The starting design is a 73-residue minibinder that rests its third and fourth strands, and the loop that follows them, against a translation elongation factor-like protein.

Target sequence: MEEKLIGKITHYFTNIGVGVIEITDNKLKVGDSIHIKGTATDFEQKIASMQIEHENVKEAEAGQAIGLKVDQAVRDNDQVFKIIE

Starting design: QEFEVELEADEDEKLARFRFPDDPGVEVAVYYKPSTGKYMIFPLRDGDLAPVPLSRRTLRRIRRIARRLIAQQ

The predicted pose of the binder on its target:
């Protein structure tokens, strides 16, 4: 298993289960698997959909922030990695 | 287009939820941060992030109402 840095969680909306990821490195696409980890957080999930500015997008790159429905609760500054294999 | 508004609060964030009687599977969740003037808008269908066609007029109304409701708190 190989992982590449994507960015970090900057916000979590508990009422709708949406986390905001600020992408600092690489690209992220619908269908990718990611690993979210921090002090209290360690899980993997597939990206089924993601949004930029209220619109669904198929991919996102460094410099963008996305909304994503997360499988478990996340915290600000949790790291996000893309799983390659 | 008619919608209903519920304001859901948590301690650090204020989220306005908009539902549409003519399409009950659709919800638009809006976060407005008064300190920066920025919005985050999340169209959802059946609880999942999904494309929801929203006219520019509807988006303006939603932003205006969310700003008013959130700034009142």
């Amino acid at each position: 298993m190989e992982e590449k840095l994507i960015g970090k969680i900057t916000h979590y909306f508990t009422n709708i289960g949406v986390g905001v990821i600020e992408i600092t490195d690489n690209k992220l696409k619908v269908g990718d698997s990611i690993h979210i980890k921090g002090t209290a957080t360690d899980f993997e999930q597939k990206i089924a959909s993601m949004q930029i500015e209220h619109e669904n997008v198929k991919e996102a790159e460094a410099g963008q922030a996305i909304g994503l429905k997360v499988d478990q609760a996340v915290r600000d500054n949790d790291q996000v990695f893309k799983i390659i294999e | 287009q008619e919608f209903e508004v519920e304001l859901e609060a948590d301690e650090d964030e204020k989220l306005a939820r908009f539902r549409f009687p003519d399409d009950p599977g659709v919800e638009v969740a809006v976060y407005y941060k008064p300190s920066t003037g920025k919005y985050m808008i999340f169209p959802l269908r059946d609880g999942d992030l999904a494309p929801v066609p929203l006219s520019r007029r509807t988006l303006r109304r939603i932003r205006r109402i969310a700003r008013r409701l959130i700034a009142q708190q």

All structures here are computed, and every statement about binding rests on a prediction for the interface, not on a measurement.

The binder's Ala29, Tyr31, Met40 and Phe42 cover a hydrophobic patch formed by target Phe13, Ile16, Val18 and Val20. Binder Ile41 and Pro43 meet target His54, while Leu49 in the binder's loop lies against target Val18, Gln51 and Leu68. Each step makes substitutions in the baseline, the best binder so far, and is compared with it. Residues belong to the binder unless marked as the target's.

## Step 1: Positions 29, 41 and 43

The substitutions are alanine 29 to leucine, isoleucine 41 to tyrosine and proline 43 to alanine. Ala29 touches target Ile16, the other two touch target His54, and Pro43 has a backbone hydrogen bond to target Gln51.

This design is predicted to bind much more tightly and becomes the baseline. Those contacts persist, and Tyr41 adds contact with target Glu53 and a backbone-to-backbone hydrogen bond with target His54. Tyr31 now reaches target Asn15 and Ile16, and Lys33 bonds to target His11. Fuller packing probably helps, though no single substitution can be credited.

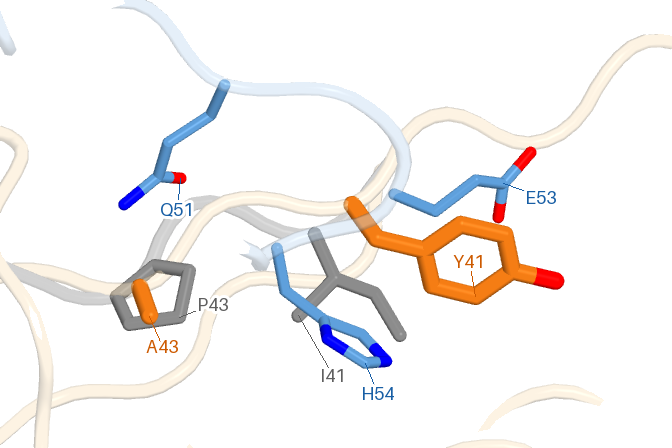
Isoleucine 41 to tyrosine and proline 43 to alanine, with old side chains in gray, new ones in orange, and target Gln51, Glu53 and His54 in blue. These views use one predicted model apiece and draw its polar contacts as dashes; the discussion ignores those that don't recur across predictions.

## Step 2: Positions 49 and 51

In the loop, leucine 49 changes to histidine and proline 51 to arginine. Leu49 sits against target Val18, Gln51 and Leu68, and Pro51 against target Asn56.

The variant is predicted to bind much more weakly and is discarded. It cannot be placed reliably on the target, so its contacts are unknown. Polar histidine may suit the largely hydrophobic site poorly, and losing proline may loosen the loop.

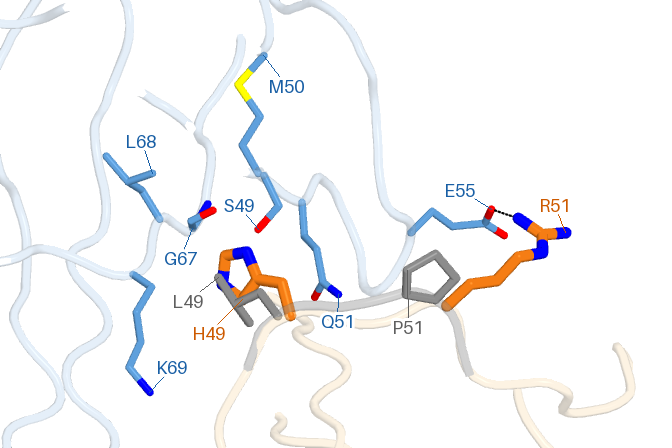
Leucine 49 to histidine and proline 51 to arginine, with target Ser49, Gln51, Glu55 and Leu68.

## Step 3: Positions 9 and 59

Next come alanine 9 to leucine and leucine 59 to isoleucine. Ala9 has no lasting target contact, while Leu59, in the helix, touches target His54.

Predicted binding is about the same, so the baseline stays. Leu9 finds no partner and Ile59 keeps the contact, as might be expected of a similar side chain. Lys33 loses its hydrogen bond to target His11 at no evident cost.

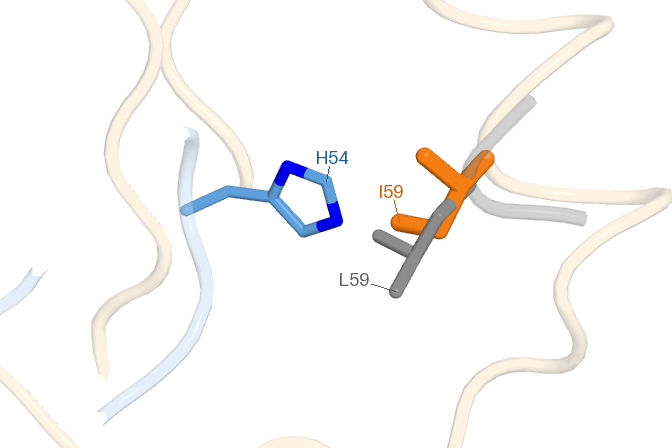
Leucine 59 to isoleucine beside target His54.

## Step 4: Positions 42 and 43

Phenylalanine 42 goes to leucine and alanine 43 to glycine. The ring covers target Phe13 and Val18, and the alanine touches target His54.

Together they give a design predicted to bind much more weakly, and neither is kept. Leu42 no longer reaches target Val18, and Gly43 retains only the backbone bond to target Gln51. The smaller residues probably leave gaps, and glycine may also make the strand less stable.

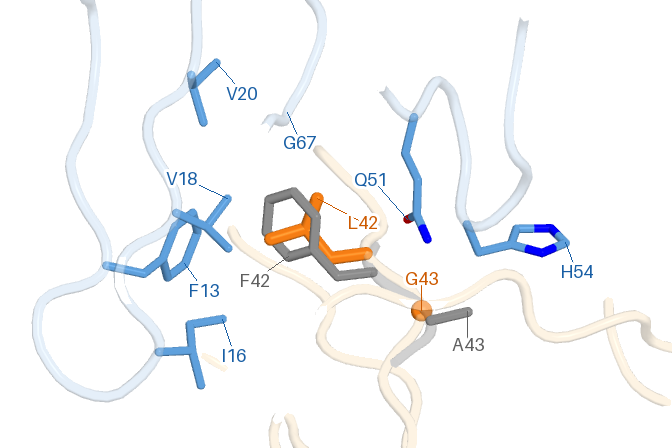
Phenylalanine 42 to leucine and alanine 43 to glycine, with target Phe13, Val18, Gln51 and His54.

## Step 5: Position 33

Lysine 33, which leans on target His11 and hydrogen-bonds to it, changes to asparagine.

The binder is predicted to bind more weakly, so lysine stays. Asn33 makes no lasting target contact, and Tyr31 loses its bond to target Asn15. A short polar side chain seems unable to maintain contact at this edge of the patch.

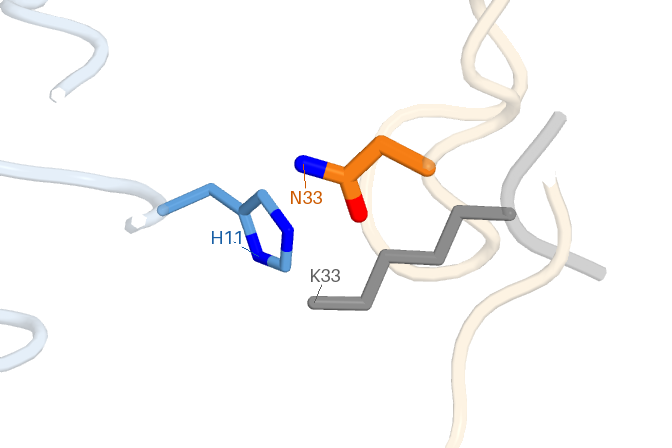
Lysine 33 to asparagine near target His11.

## Step 6: Position 40

The single substitution is methionine 40 to tyrosine. In the baseline, this fourth-strand methionine touches only target Phe13.

With tyrosine, the design is predicted to bind much more tightly, making it the new baseline. Tyr40 spans target His11, Phe13 and Val20. Elsewhere, Val28 and the Leu29 backbone engage target His54, although hydrogen bonds to target His11 and Tyr41's backbone bond disappear. A broad, rigid ring likely covers the patch better than a flexible chain.

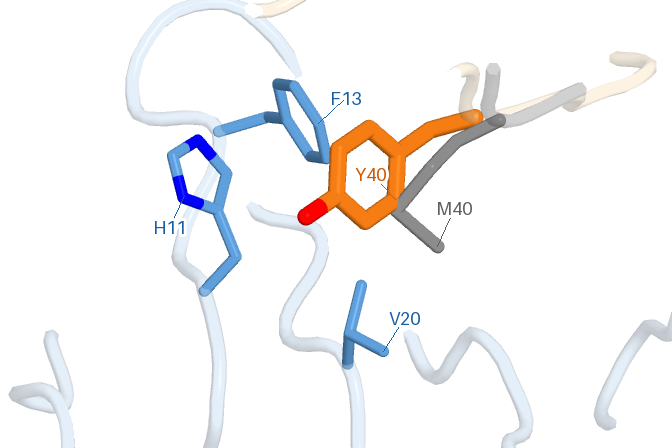
Methionine 40 to tyrosine, with target His11, Phe13 and Val20.

## Step 7: Positions 51 and 56

Proline 51 changes to alanine and arginine 56 to proline. Pro51 rests on target Asn56, and Arg56, in the helix, forms a salt bridge with target Glu55.

This pair is predicted to make the design bind more weakly and is dropped. Ala51 only grazes target Asn56, the salt bridge vanishes, and Leu49 loses its backbone bond to target Asn56. Either a looser loop or the missing charge pair could be responsible.

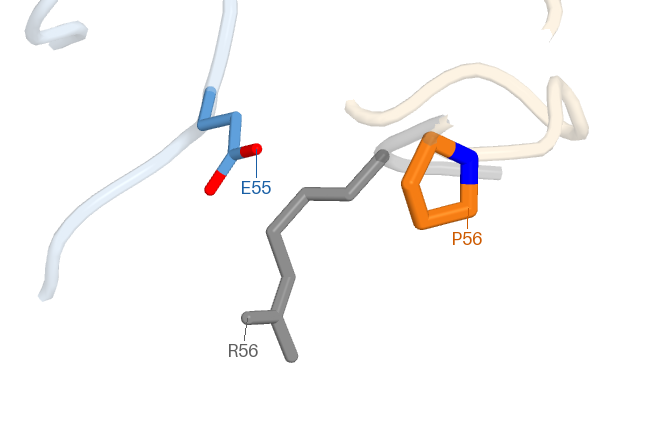
Arginine 56 to proline near target Glu55.

## Step 8: The hydroxyl at position 40

Changing tyrosine 40 to phenylalanine removes the hydroxyl from the ring that covers target His11, Phe13 and Val20.

The prediction is essentially unchanged, and tyrosine remains. Phe40 touches the same residues, suggesting that the ring supplies the benefit and the hydroxyl adds little.

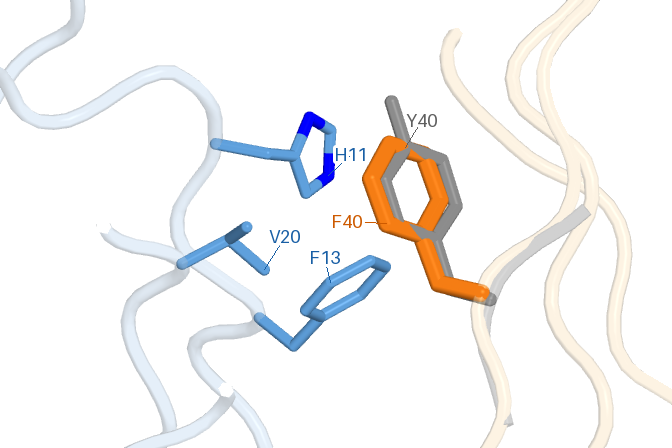
Tyrosine 40 to phenylalanine, with target His11, Phe13 and Val20.

## Step 9: Positions 41, 49 and 59

This step combines tyrosine 41 to alanine, leucine 49 to phenylalanine and leucine 59 to valine. Tyr41 contacts target Glu53 and His54, Leu49 target Val18, Gln51 and Leu68, and Leu59 target His54.

The combination is predicted to bind much more weakly and is set aside. Ala41 loses target Glu53, and Val28 and Leu29 let go of target His54, though Ala41 and Val59 still touch it. Phe49 spreads farther, reaching target Met50, Gly67 and Lys69, so more contacts need not mean a better fit. Losing the tyrosine ring or crowding the loop may explain the result.

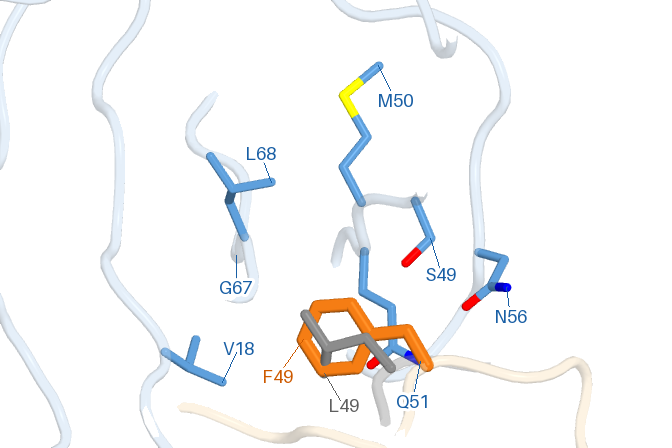
Leucine 49 to phenylalanine among target Val18, Met50, Gln51, Gly67 and Leu68.

## Step 10: The ring at position 40

Tyrosine 40, lying across target His11, Phe13 and Val20, now changes to leucine.

The leucine variant is predicted to bind much more weakly, so the baseline holds. Leu40 reaches only target Phe13, as methionine did. The residues tried here suggest that hydrophobicity is not enough without the breadth of an aromatic ring.

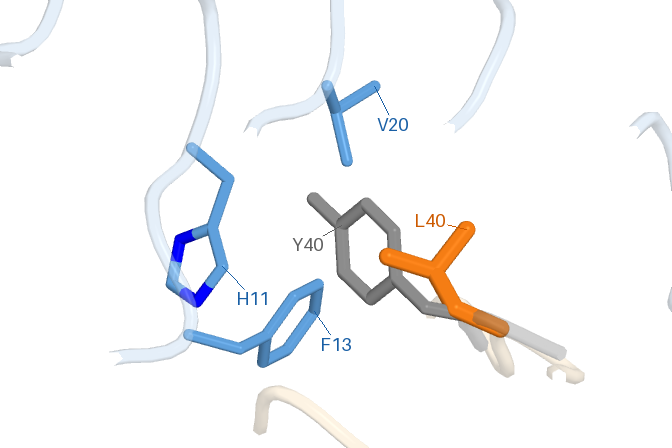
Tyrosine 40 to leucine, with target His11, Phe13 and Val20.

## Step 11: Position 15

On the second strand, leucine 15, which has no lasting target contact, changes to histidine.

The result is predicted to bind more weakly and is not kept. His15 just brushes target Asn15, while Leu29, Arg56 and Arg63 lose contacts along target Glu53 to Glu55. The local contacts do not explain the outcome.

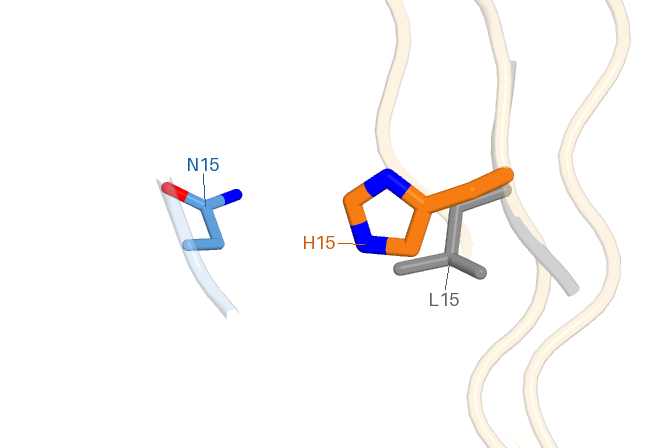
Leucine 15 to histidine near target Asn15.

## Step 12: Positions 13, 41 and 43

Here glutamate 13 goes to aspartate, tyrosine 41 to arginine and alanine 43 to glutamine. Glu13 skims target His11 and Phe13, Tyr41 contacts target Glu53 and His54, and Ala43 meets target Gln51 and His54.

The baseline stands, as this design is predicted to bind much more weakly. Asp13 and Arg41 hydrogen-bond to target His11 and His54 respectively, and Gln43 keeps alanine's contacts. However, position 41 loses target Glu53, and Val28 and Leu29 lose target His54. The new polar bonds apparently cannot replace that packing.

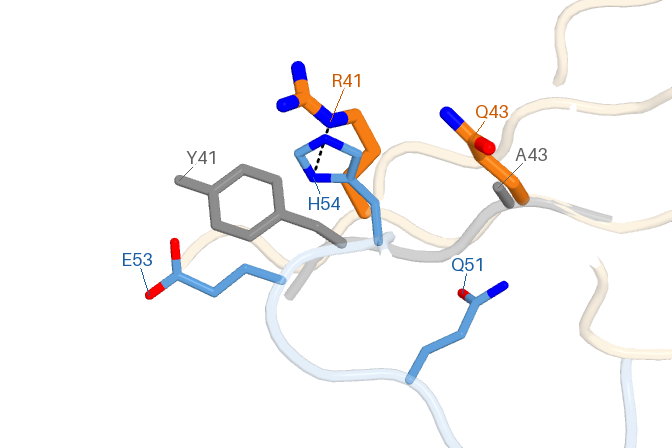
Tyrosine 41 to arginine and alanine 43 to glutamine, with target Gln51, Glu53 and His54.

## Step 13: Positions 8 and 33

Glutamate 8 changes to arginine and lysine 33 to valine. Glu8 has no stable partner on the target in this baseline, and Lys33 leans on target His11.

The design is predicted to bind more tightly, and both substitutions enter the baseline. Val33 touches target His11 and Phe13, Glu13 regains its bond to target His11, and Arg8 remains unengaged. Valine favors strands and plausibly extends the hydrophobic surface, but the charge reversal at position 8 may also contribute.

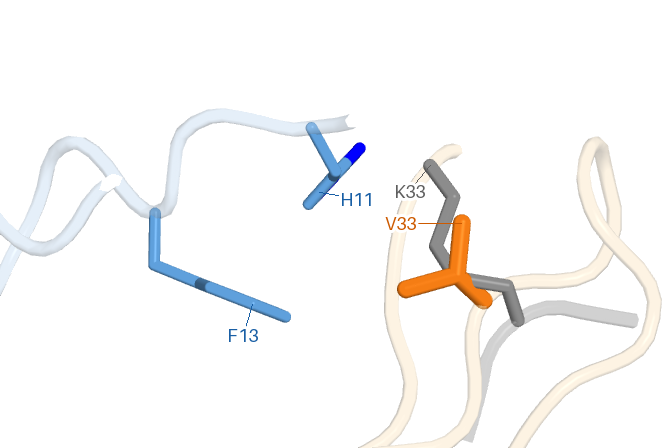
Lysine 33 to valine beside target His11 and Phe13.

## Step 14: Positions 7 and 51

Leucine 7 to phenylalanine is paired with proline 51 to alanine. Leu7 makes no lasting target contact, whereas Pro51 rests on target Asn56.

Predicted to bind more weakly, this variant is left behind. Phe7 gains no contact, and Ala51 again hardly reaches target Asn56. The echo of step 7 suggests that proline supports the loop, though it is not changed alone in either step.

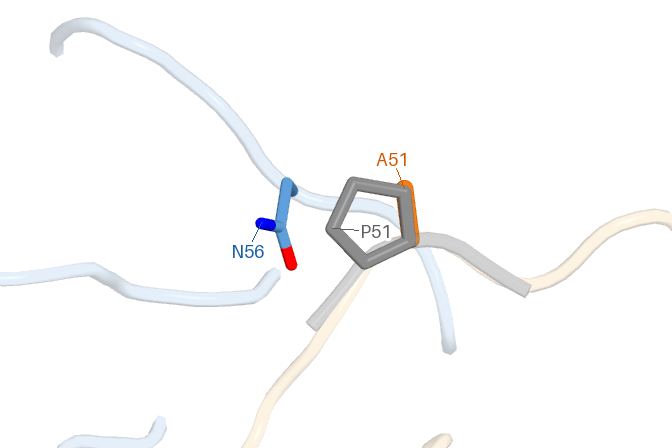
Proline 51 to alanine beside target Asn56.

## Step 15: Positions 29, 30 and 59

The substitutions are leucine 29 to tyrosine, valine 30 to histidine and leucine 59 to glutamine. Leu29 touches target Ile16 and bonds through its backbone to target His54, which Val30 grazes and Leu59 contacts.

The design is predicted to bind more weakly, and none is retained. Tyr29 keeps target Ile16 but loses the backbone bond, His30 has no steady partner, and Gln59 hydrogen-bonds to target His54. Val28 and Arg63 lose contacts with that histidine, so a disturbed fit around it is a plausible cause.

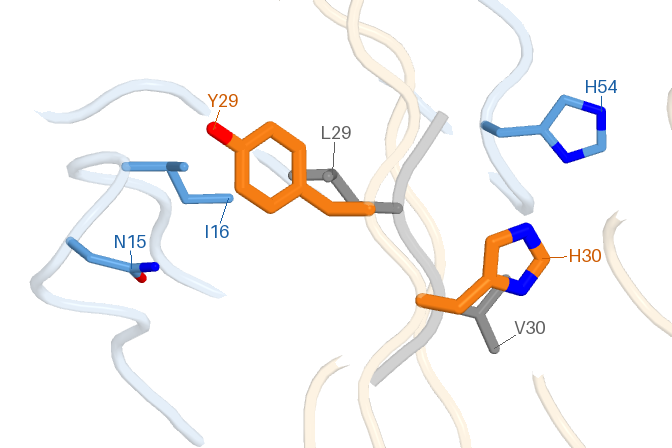
Leucine 29 to tyrosine and valine 30 to histidine, with target Asn15, Ile16 and His54.

## Step 16: Positions 4, 55 and 56

Glutamate 4 changes to threonine, serine 55 to threonine and arginine 56 to proline. Of these, only Arg56 steadily engages the target, forming a salt bridge with target Glu55.

Predicted binding hardly moves, and the baseline is kept. None of the new residues holds a target contact. The salt bridge therefore looks dispensable, which makes losing Pro51 the likelier cause in step 7.

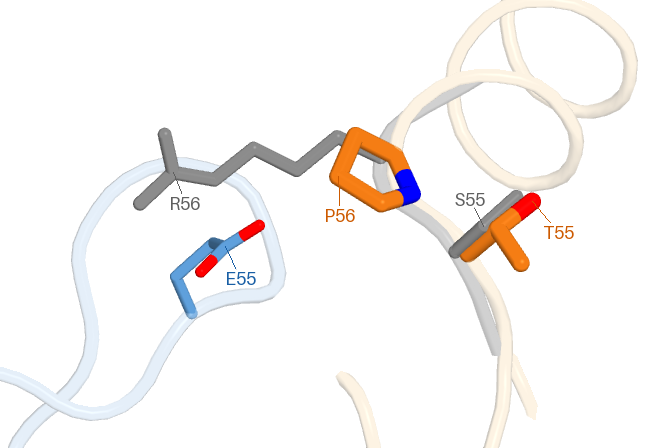
Arginine 56 to proline and serine 55 to threonine, near target Glu55.

## Step 17: Positions 31 and 42

Tyrosine 31 goes to phenylalanine and phenylalanine 42 to aspartate. Both original rings touch target Phe13 and Ile16, and Phe42 also reaches target Val18.

This design is predicted to bind much more weakly and is discarded. No dependable bound arrangement emerges. Aspartate is the likelier cause, since burying a charge against hydrophobic residues is costly, but the two substitutions are not tested separately.

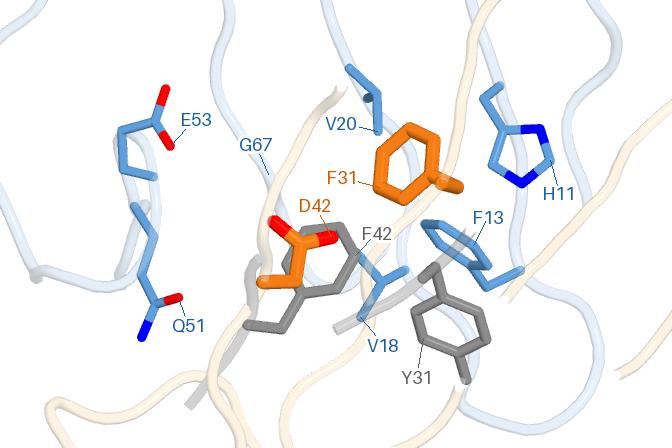
Phenylalanine 42 to aspartate and tyrosine 31 to phenylalanine, with target His11, Phe13, Val18 and Val20.

## What the target asks of a binder

The best design is the baseline from step 13, predicted to bind much more tightly than the start. Its new residues are Arg8, Leu29, Val33, Tyr40, Tyr41 and Ala43, and its interface is modelled with confidence.

Final design: QEFEVELRADEDEKLARFRFPDDPGVEVLVYYVPSTGKYYYFALRDGDLAPVPLSRRTLRRIRRIARRLIAQQ

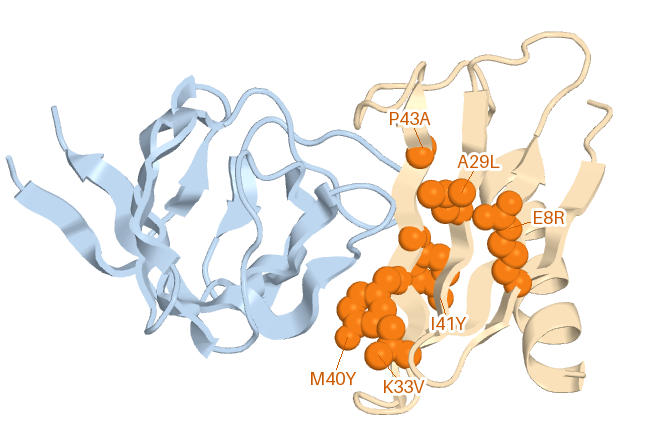
The final complex, with the target in pale blue, the binder in pale orange and side chains that differ from the start as orange spheres.

The predictions favor broad hydrophobic cover over target Phe13, Ile16, Val18 and Val20. The clearest preference is for an aromatic ring, tyrosine or phenylalanine, at position 40. Combined substitutions also support Phe42, with Leu29, Tyr31 and Val33 around it.

At target Glu53 and His54, they favor Tyr41, with a small alanine at 43 and an aliphatic residue at 59. In the loop they favor keeping Leu49 and Pro51, in a stretch whose backbone bonds to target Ser49, Gln51 and Lys69.

They disfavor leucine or methionine at 40, asparagine at 33 and histidine at 15, as well as designs that remove the ring at 41 or 42. Throughout, added hydrogen bonds and salt bridges appear to be poor compensation for lost aromatic packing.